# Designing a minibinder for FliW

The target is the flagellar assembly factor FliW from Bacillaceae.

Target sequence: MKIATKHFGHVEVDETKLLKFHNGLPGFEMYTTYALIPVDESAVYFALQSVEAAGVALIVSSPYLFFKEYAFDVDENTKQELGLTSADDVLVYNVLTLREPFKDSTMNLQAPVIINVKNRKSKQLILNDQSYQTRHLLVNGQEGGGSRVNP

Starting binder: MKVYYLLIIQPAPPSSDSFRFKPKYESFKFKTLEDAEKAREEEKKKYNPEAVEYGNTNFRIVEKEEN

Here is the predicted structure of the unmutated complex.
């Protein structure tokens, strides 16, 4: 199917891979159907693009590319809501705020996006771990000898 | 002397009933870039194609100088 996007024009997307957010995303609850669109050829950054509104998209990426200690649990209610039967069926993305210069860009570690690839059911979680905030600098996460919080 | 590491970065599924997602890192060492690239394409076949296509299982080749 072709969808309209503010930043990519009209894009051909595979209808069978559309993501279903039953309650939408925070701030965009009325939009329940999204596509992942590569932002560039790197396959690192994707637009989580509403198919219902061309101007509604979030930039996302895998948190594990940037934060090697990022870890969280999916609770039983969320497993039931998404129909999760195997963790192998899960994709994990976190929302980015890209800045100029890039060193000011951040990732929201408080609220991962969880996708069940088998049934396309998706949700943005809110984590209870206070060490995860909404604006973690990407460049600090990639430093090999970064800050040492746990001696 | 230059060596090449294939790094595989993914959210590791838990081995128990708990759904705890954390990164899993694997690395494989090669003497040539060509061998590392061949290994990367073979390793991609072992993973969910959607996770590979959309970067949730990521495959990086890193060059390092070793003596």
């Amino acid at each position: 199917m072709k969808i309209a996007t503010k930043h990519f024009g009209h894009v051909e997307v595979d209808e069978t891979k559309l993501l279903k957010f039953h309650n939408g995303l925070p701030g965009f609850e009325m939009y329940t159907t999204y596509a992942l669109i590569p932002v560039d050829e790197s396959a690192v950054y994707f637009a989580l693009q509403s198919v219902e509104a061309a101007g509604v998209a979030l930039i996302v990426s895998s948190p594990y590319l940037f934060f090697k200690e990022y870890a969280f649990d999916v609770d039983e209610n969320t497993k039931q809501e998404l129909g999760l039967t195997s963790a192998d069926d899960v994709l994990v993305y976190n929302v980015l705020t890209l800045r100029e210069p890039f060193k000011d860009s951040t990732m929201n570690l408080q609220a991962p996006v969880i996708i069940n690839v088998k049934n396309r059911k998706s949700k943005q979680l809110i984590l209870n771990d206070q060490s995860y905030q909404t604006r973690h600098l990407l460049v600090n996460g990639q430093e090999g000898g970064g800050s040492r919080v746990n001696p | 002397m230059k060596v090449y590491y294939l790094l595989i970065i993914q959210p590791a599924p838990p081995s128990s009933d708990s759904f705890r997602f954390k990164p899993k890192y694997e690395s494989f060492k090669f003497k040539t870039l060509e061998d590392a690239e061949k290994a990367r394409e073979e390793e991609k076949k072992k993973y969910n194609p959607e996770a590979v296509e959309y970067g949730n299982t990521n495959f990086r080749i890193v060059e390092k100088e070793e003596n």

All structures and binding effects described here are computed, not measured.

1. The first candidate is L7I/A51F. The binder's L7, on strand 1, has no steady target contact, and its A51, on helix 2, only grazes FliW's L91. Against the starting design, L7I/A51F wins on predicted affinity and becomes the incumbent, the design that later swaps build on. I7 still makes no steady contact, but F51 rests against FliW's D89, V90, L91 and V117. Covering this mostly nonpolar patch is a plausible source of the gain, though neither swap is tested alone.

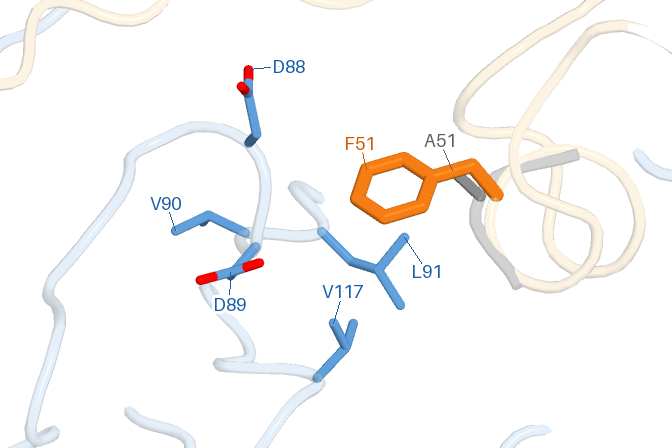
A51F, with the old side chain in gray, the new one in orange, and FliW's D88, D89, V90, L91 and V117 in blue. Here and below, any dashes link polar atoms that lie close in one sampled model; the discussion ignores those that don't recur across predictions.

2. Next is K22R/Y54F. On strand 2, K22 touches FliW's A71. On helix 2, Y54 lies against the target's L36 and F46, and its backbone hydrogen-bonds to FliW's Y93. One would expect this variant to bind more tightly than the incumbent, and both swaps are kept. The new residues have the same partners as the old, so the contacts leave the gain unexplained.

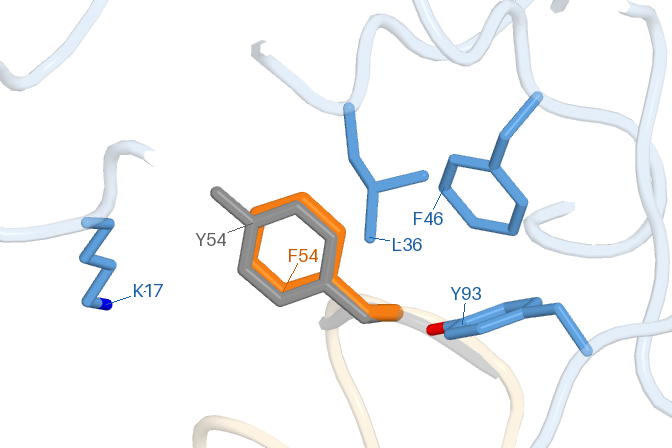
Y54F with FliW's K17, L36, F46 and Y93.

3. F19Y/N56S changes two loop residues. F19 nestles among FliW's K79 and L84 through A87, while N56 touches the target's L91 and hydrogen-bonds to its Y93 and V92 backbone. The binder bearing these swaps is predicted to engage FliW far less tightly than the incumbent does. Y19 hydrogen-bonds to the target backbone at V74, L84, T85 and S86, but S56 only brushes FliW's V90 and L91. Serine may be too short to replace asparagine, and tyrosine's new bonds may not repay the cost of taking its hydroxyl out of water.

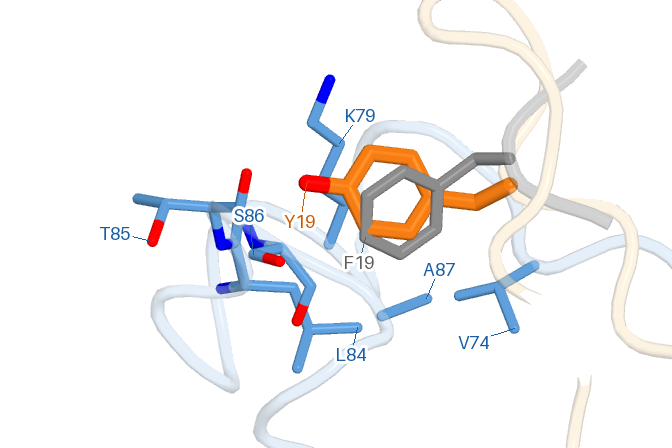
F19Y with FliW's V74, K79 and L84 through A87.

4. I7L/F19W restores leucine at a strand 1 position with no steady contact and enlarges the ring lying against FliW's K79 and L84 through A87. Once these swaps are made, the modelled interaction is undermined. W19 keeps those neighbors and adds a backbone hydrogen bond with the target's V74, so no lost contact accounts for the result. The bulkier ring may fit less comfortably, or position 7 may matter to the binder's own fold.

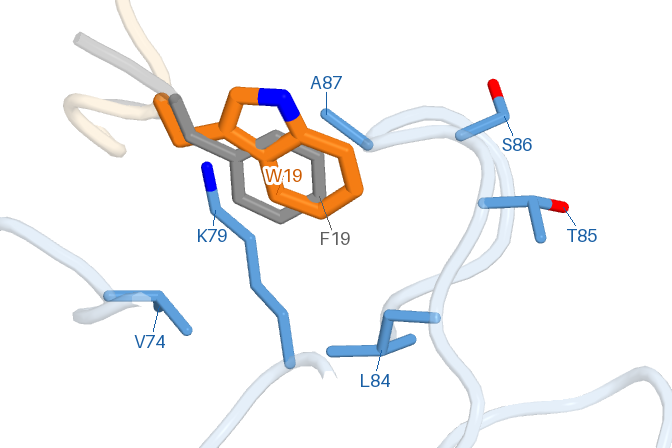
F19W with FliW's V74, K79 and L84 through A87.

5. R20Y/Y25H alters strand 2, where R20 forms a salt bridge with FliW's D73, and Y25 touches the target's K68 and hydrogen-bonds to its Y64 backbone. Here's what the pair does to this binder: it sharply lowers predicted affinity. Y20 lies along FliW's A71, F72 and D73 with no charge to offer, and H25 keeps the lysine contact but not the hydrogen bond. The missing salt bridge is a likely contributor, although the two effects cannot be separated.

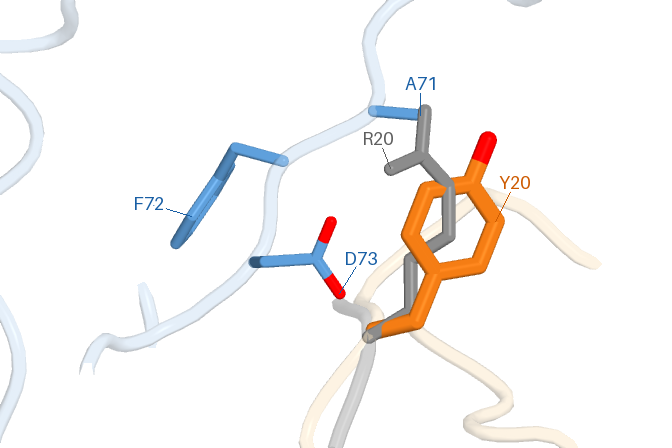
R20Y with FliW's A71, F72 and D73.

6. E50D/F54Q sits on helix 2. E50 touches FliW's K17 and V117 and forms a salt bridge with its R120, while F54 covers the target's L36 and F46. Against the incumbent, this variant loses heavily on computed affinity. It yields no reliable bound structure, so its contacts are unknown. On chemical grounds, a shorter acid might struggle to reach the arginine, and a polar amide would be a poor match for the greasy patch.

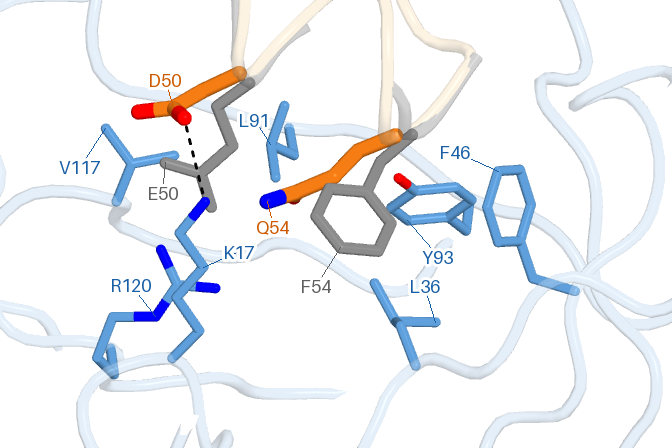
F54Q and E50D with FliW's K17, L36, F46, L91, Y93, V117 and R120.

7. R20S/E53F replaces two charged residues: R20 pairs with FliW's D73, and E53, on helix 2, with FliW's K17. One would expect this candidate to bind more weakly than the incumbent. S20 hydrogen-bonds to the same aspartate, F53 meets the target's P38, and the binder's E50 takes over the salt bridge to the lysine. These replacements probably fall short of the original charge pairs.

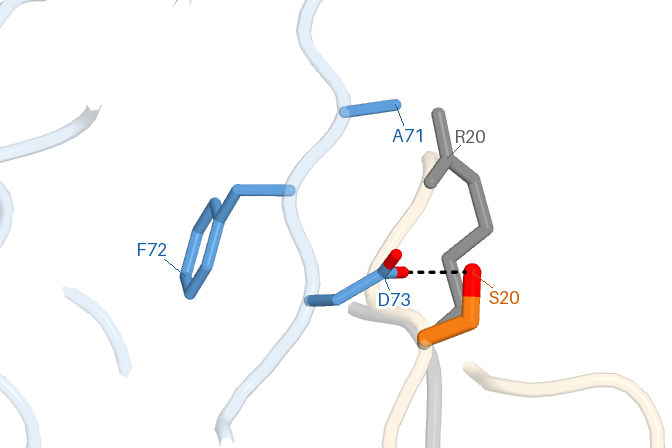
R20S with FliW's A71, F72 and D73.

8. R20K/Y25I again changes the arginine paired with FliW's D73 and the tyrosine that reaches its Y64 and K68. In the prediction, this binder engages the target less tightly than the incumbent does. K20 touches the aspartate without forming a salt bridge, and I25 retains only the contact with FliW's K68. Positive charge alone may not be enough at position 20, where arginine offers a longer reach and a forked tip, though the second swap clouds that reading.

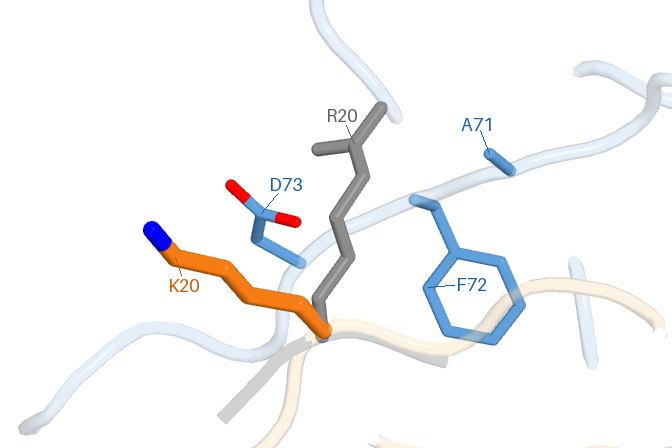
R20K with FliW's A71, F72 and D73.

9. R22Y/R60M exchanges two arginines. R22 leans on FliW's A71, and R60, on strand 3, hydrogen-bonds to the backbone of the target's L65. With these swaps made, the predicted interaction is weakened. Y22 keeps the alanine contact, while M60 turns to FliW's R148, and the binder's L33 and I61 meet the target's V149. Those partners lie near the end of the target chain, which may be too mobile to make up for the lost hydrogen bond.

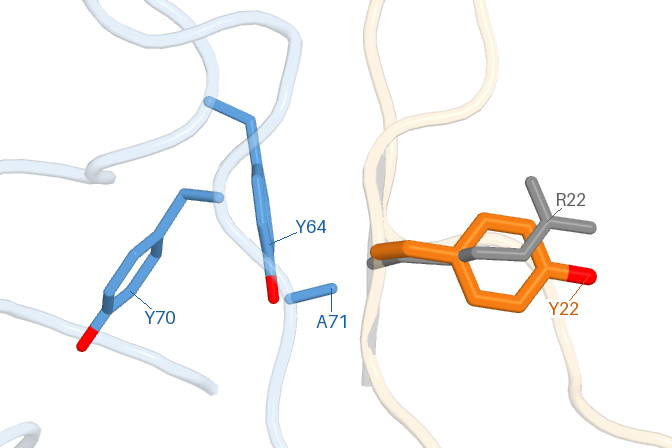
R22Y with FliW's Y64, Y70 and A71.

10. F51N/R60M combines the same strand 3 swap with a change to F51, which covers FliW's V90, L91 and V117. The effect on this binder is a large drop in predicted affinity. No dependable binding arrangement emerges, so there are no new contacts to read. Since R60M fares less badly alongside R22Y, placing a small polar residue over the nonpolar patch probably adds to the damage.

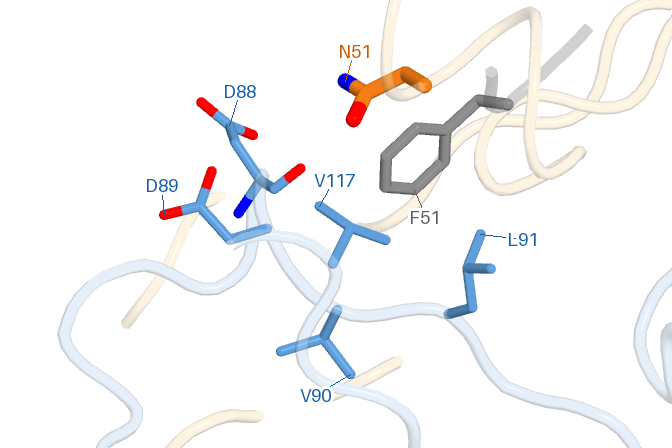
F51N with FliW's D88, D89, V90, L91 and V117.

11. Next comes F21I/V52I. On strand 2, F21 pairs backbone to backbone with FliW's F72 and sits among the target's F72, V74, A87 and V90. V52, on helix 2, just skims FliW's A43. Against the incumbent, the variant loses on modelled affinity. Both isoleucines keep their predecessors' partners, so the contacts give no clear cause. A flat ring may simply fill the hollow around position 21 better than a branched chain.

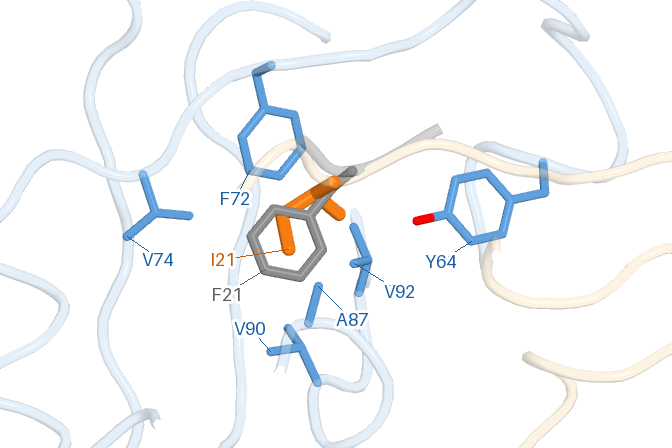
F21I with FliW's Y64, F72, V74, A87, V90 and V92.

12. F21V/F54N replaces both the ring in that hollow and the ring over FliW's L36 and F46. One would expect this variant to bind far more weakly than the incumbent. V21 keeps the backbone pairing but touches only the target's F72. N54 meets FliW's F46 and Y93, giving up the leucine contact and the backbone hydrogen bond. The binder's I9 also leaves the target's Y64 and L65. Thinner hydrophobic packing across these sites is the likely cause.

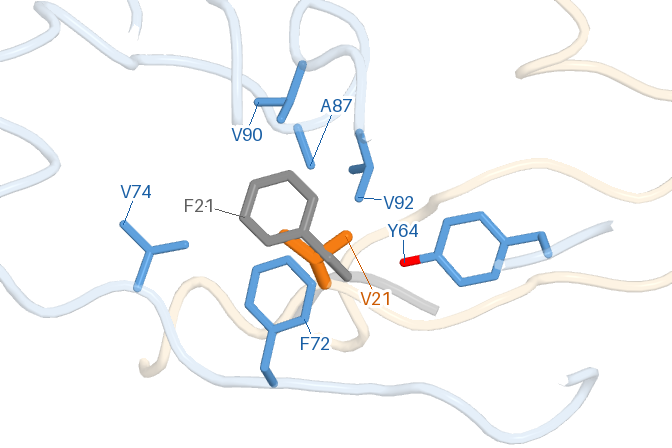
F21V with FliW's Y64, F72, V74, A87, V90 and V92.

13. P23G/S27E lies on strand 2, where P23 rests on FliW's Y64 and K68 and S27 has no lasting target contact. The binder bearing this pair is predicted to engage FliW more tightly than the incumbent does, and takes its place. G23 makes only glancing contact and E27 nothing steady. Elsewhere, the binder's Y25 settles against FliW's Y64, and its P13 and S16 reach FliW's A87, the latter through a backbone hydrogen bond. Removing a rigid proline may let the strand and nearby loop seat better, though E27 could also contribute.

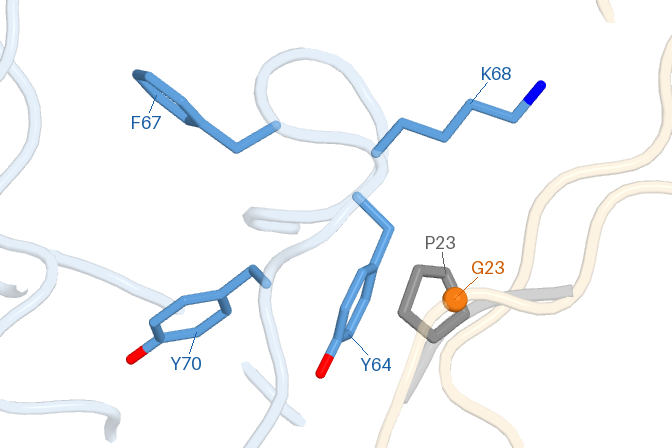
P23G with FliW's Y64, F67, K68 and Y70.

14. F19L/Y25Q follows. F19 now touches FliW's V74, K79, L84, S86 and A87, with a backbone hydrogen bond to the valine, and Y25 engages the target's Y64 and K68. Once these swaps are made, the predicted interaction stays about as strong, and the incumbent is retained. L19 keeps its neighbors except the valine, and Q25 has no steady contact. The binder shifts, and its R22 backbone finds a hydrogen bond to FliW's Y64. Leucine seems an adequate nonpolar substitute, and the shift may offset the loss of tyrosine.

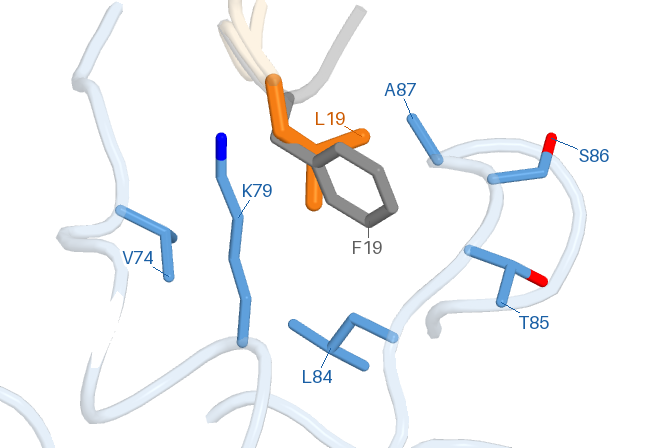
F19L with FliW's V74, K79 and L84 through A87.

15. I9L/F19D changes the same loop phenylalanine along with I9, which lies on strand 1 against FliW's Y64 and L65. Here's what these swaps do: they greatly lower computed affinity. L9 holds only the target's L65, D19 has no steady contact, and the binder's S16 loses its backbone bond with FliW's A87. A charged aspartate probably prefers water to the site the ring occupied, loosening the loop, although I9L may share responsibility.

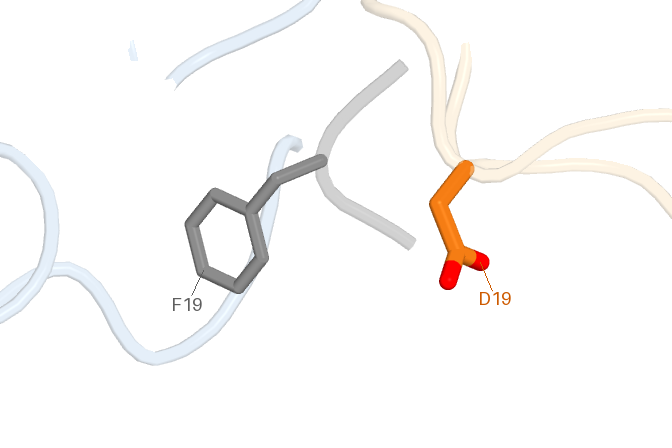
F19D, with the old binder laid onto the new pose.

16. F51R/N56I alters the ring covering FliW's D89, V90, L91 and V117, and the asparagine that touches the target's L91 and V92 and hydrogen-bonds to the latter's backbone. Against the incumbent, this variant loses on predicted affinity. The binder shifts, R51 finds no steady partner, and I56 touches only FliW's L91. Arginine likely suits the nonpolar patch poorly, and isoleucine's side chain cannot supply the hydrogen bond.

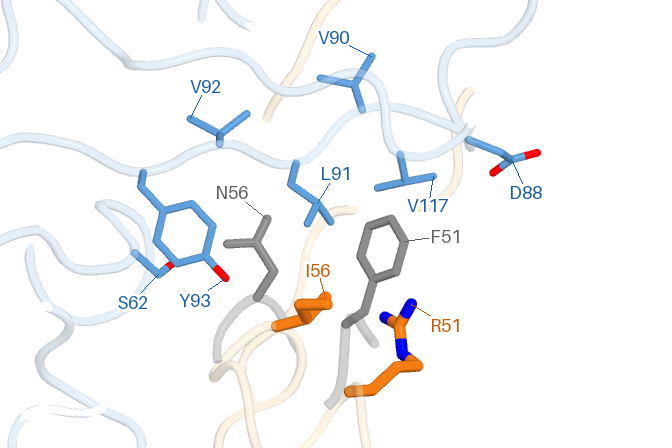
N56I and F51R with FliW's S62, D88, V90, L91, V92, Y93 and V117.

The best design overall is candidate 13, which carries L7I/K22R/P23G/S27E/A51F/Y54F. It is predicted to bind far better than the starting design, and its interface is modelled with confidence.

Final binder: MKVYYLIIIQPAPPSSDSFRFRGKYEEFKFKTLEDAEKAREEEKKKYNPEFVEFGNTNFRIVEKEEN

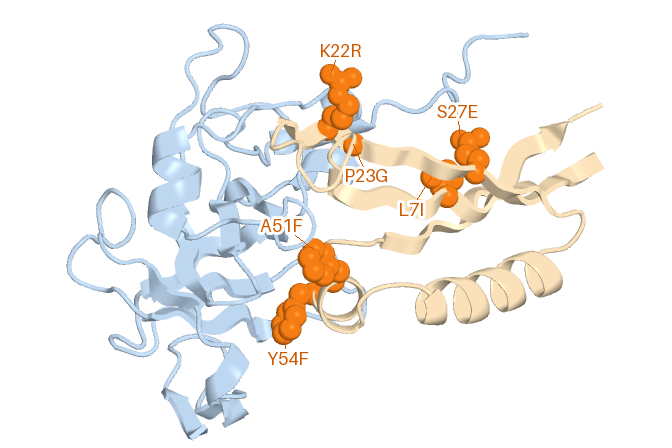
The final complex, with FliW in pale blue, the binder in pale orange, and side chains that differ from the start as orange spheres.

So what does FliW want from a binder? Every candidate changes two residues, so lessons about single positions are inferences. Above all, the predictions favor hydrophobic side chains at binder positions 19, 21, 51 and 54. Phenylalanine serves at each: F19 by FliW's K79 and L84, F21 among its F72, V74, V90 and V92, F51 over its L91 and V117, and F54 on its L36 and F46. Leucine appears tolerable at 19.

Around these anchors, the predictions favor arginine at binder position 20 for FliW's D73, glutamate at 50 for its R120, and asparagine at 56 for its V92 backbone. Glycine at 23, together with glutamate at 27, is also favored. The binder's I9 and Y25 lie against the target's Y64, though the tyrosine looks replaceable when the binder can shift.

The predictions argue against polar or charged side chains at the hydrophobic anchors, larger rings at 19, smaller branched residues at 21, and swaps that give up the salt bridge at 20 or the hydrogen bond at 56.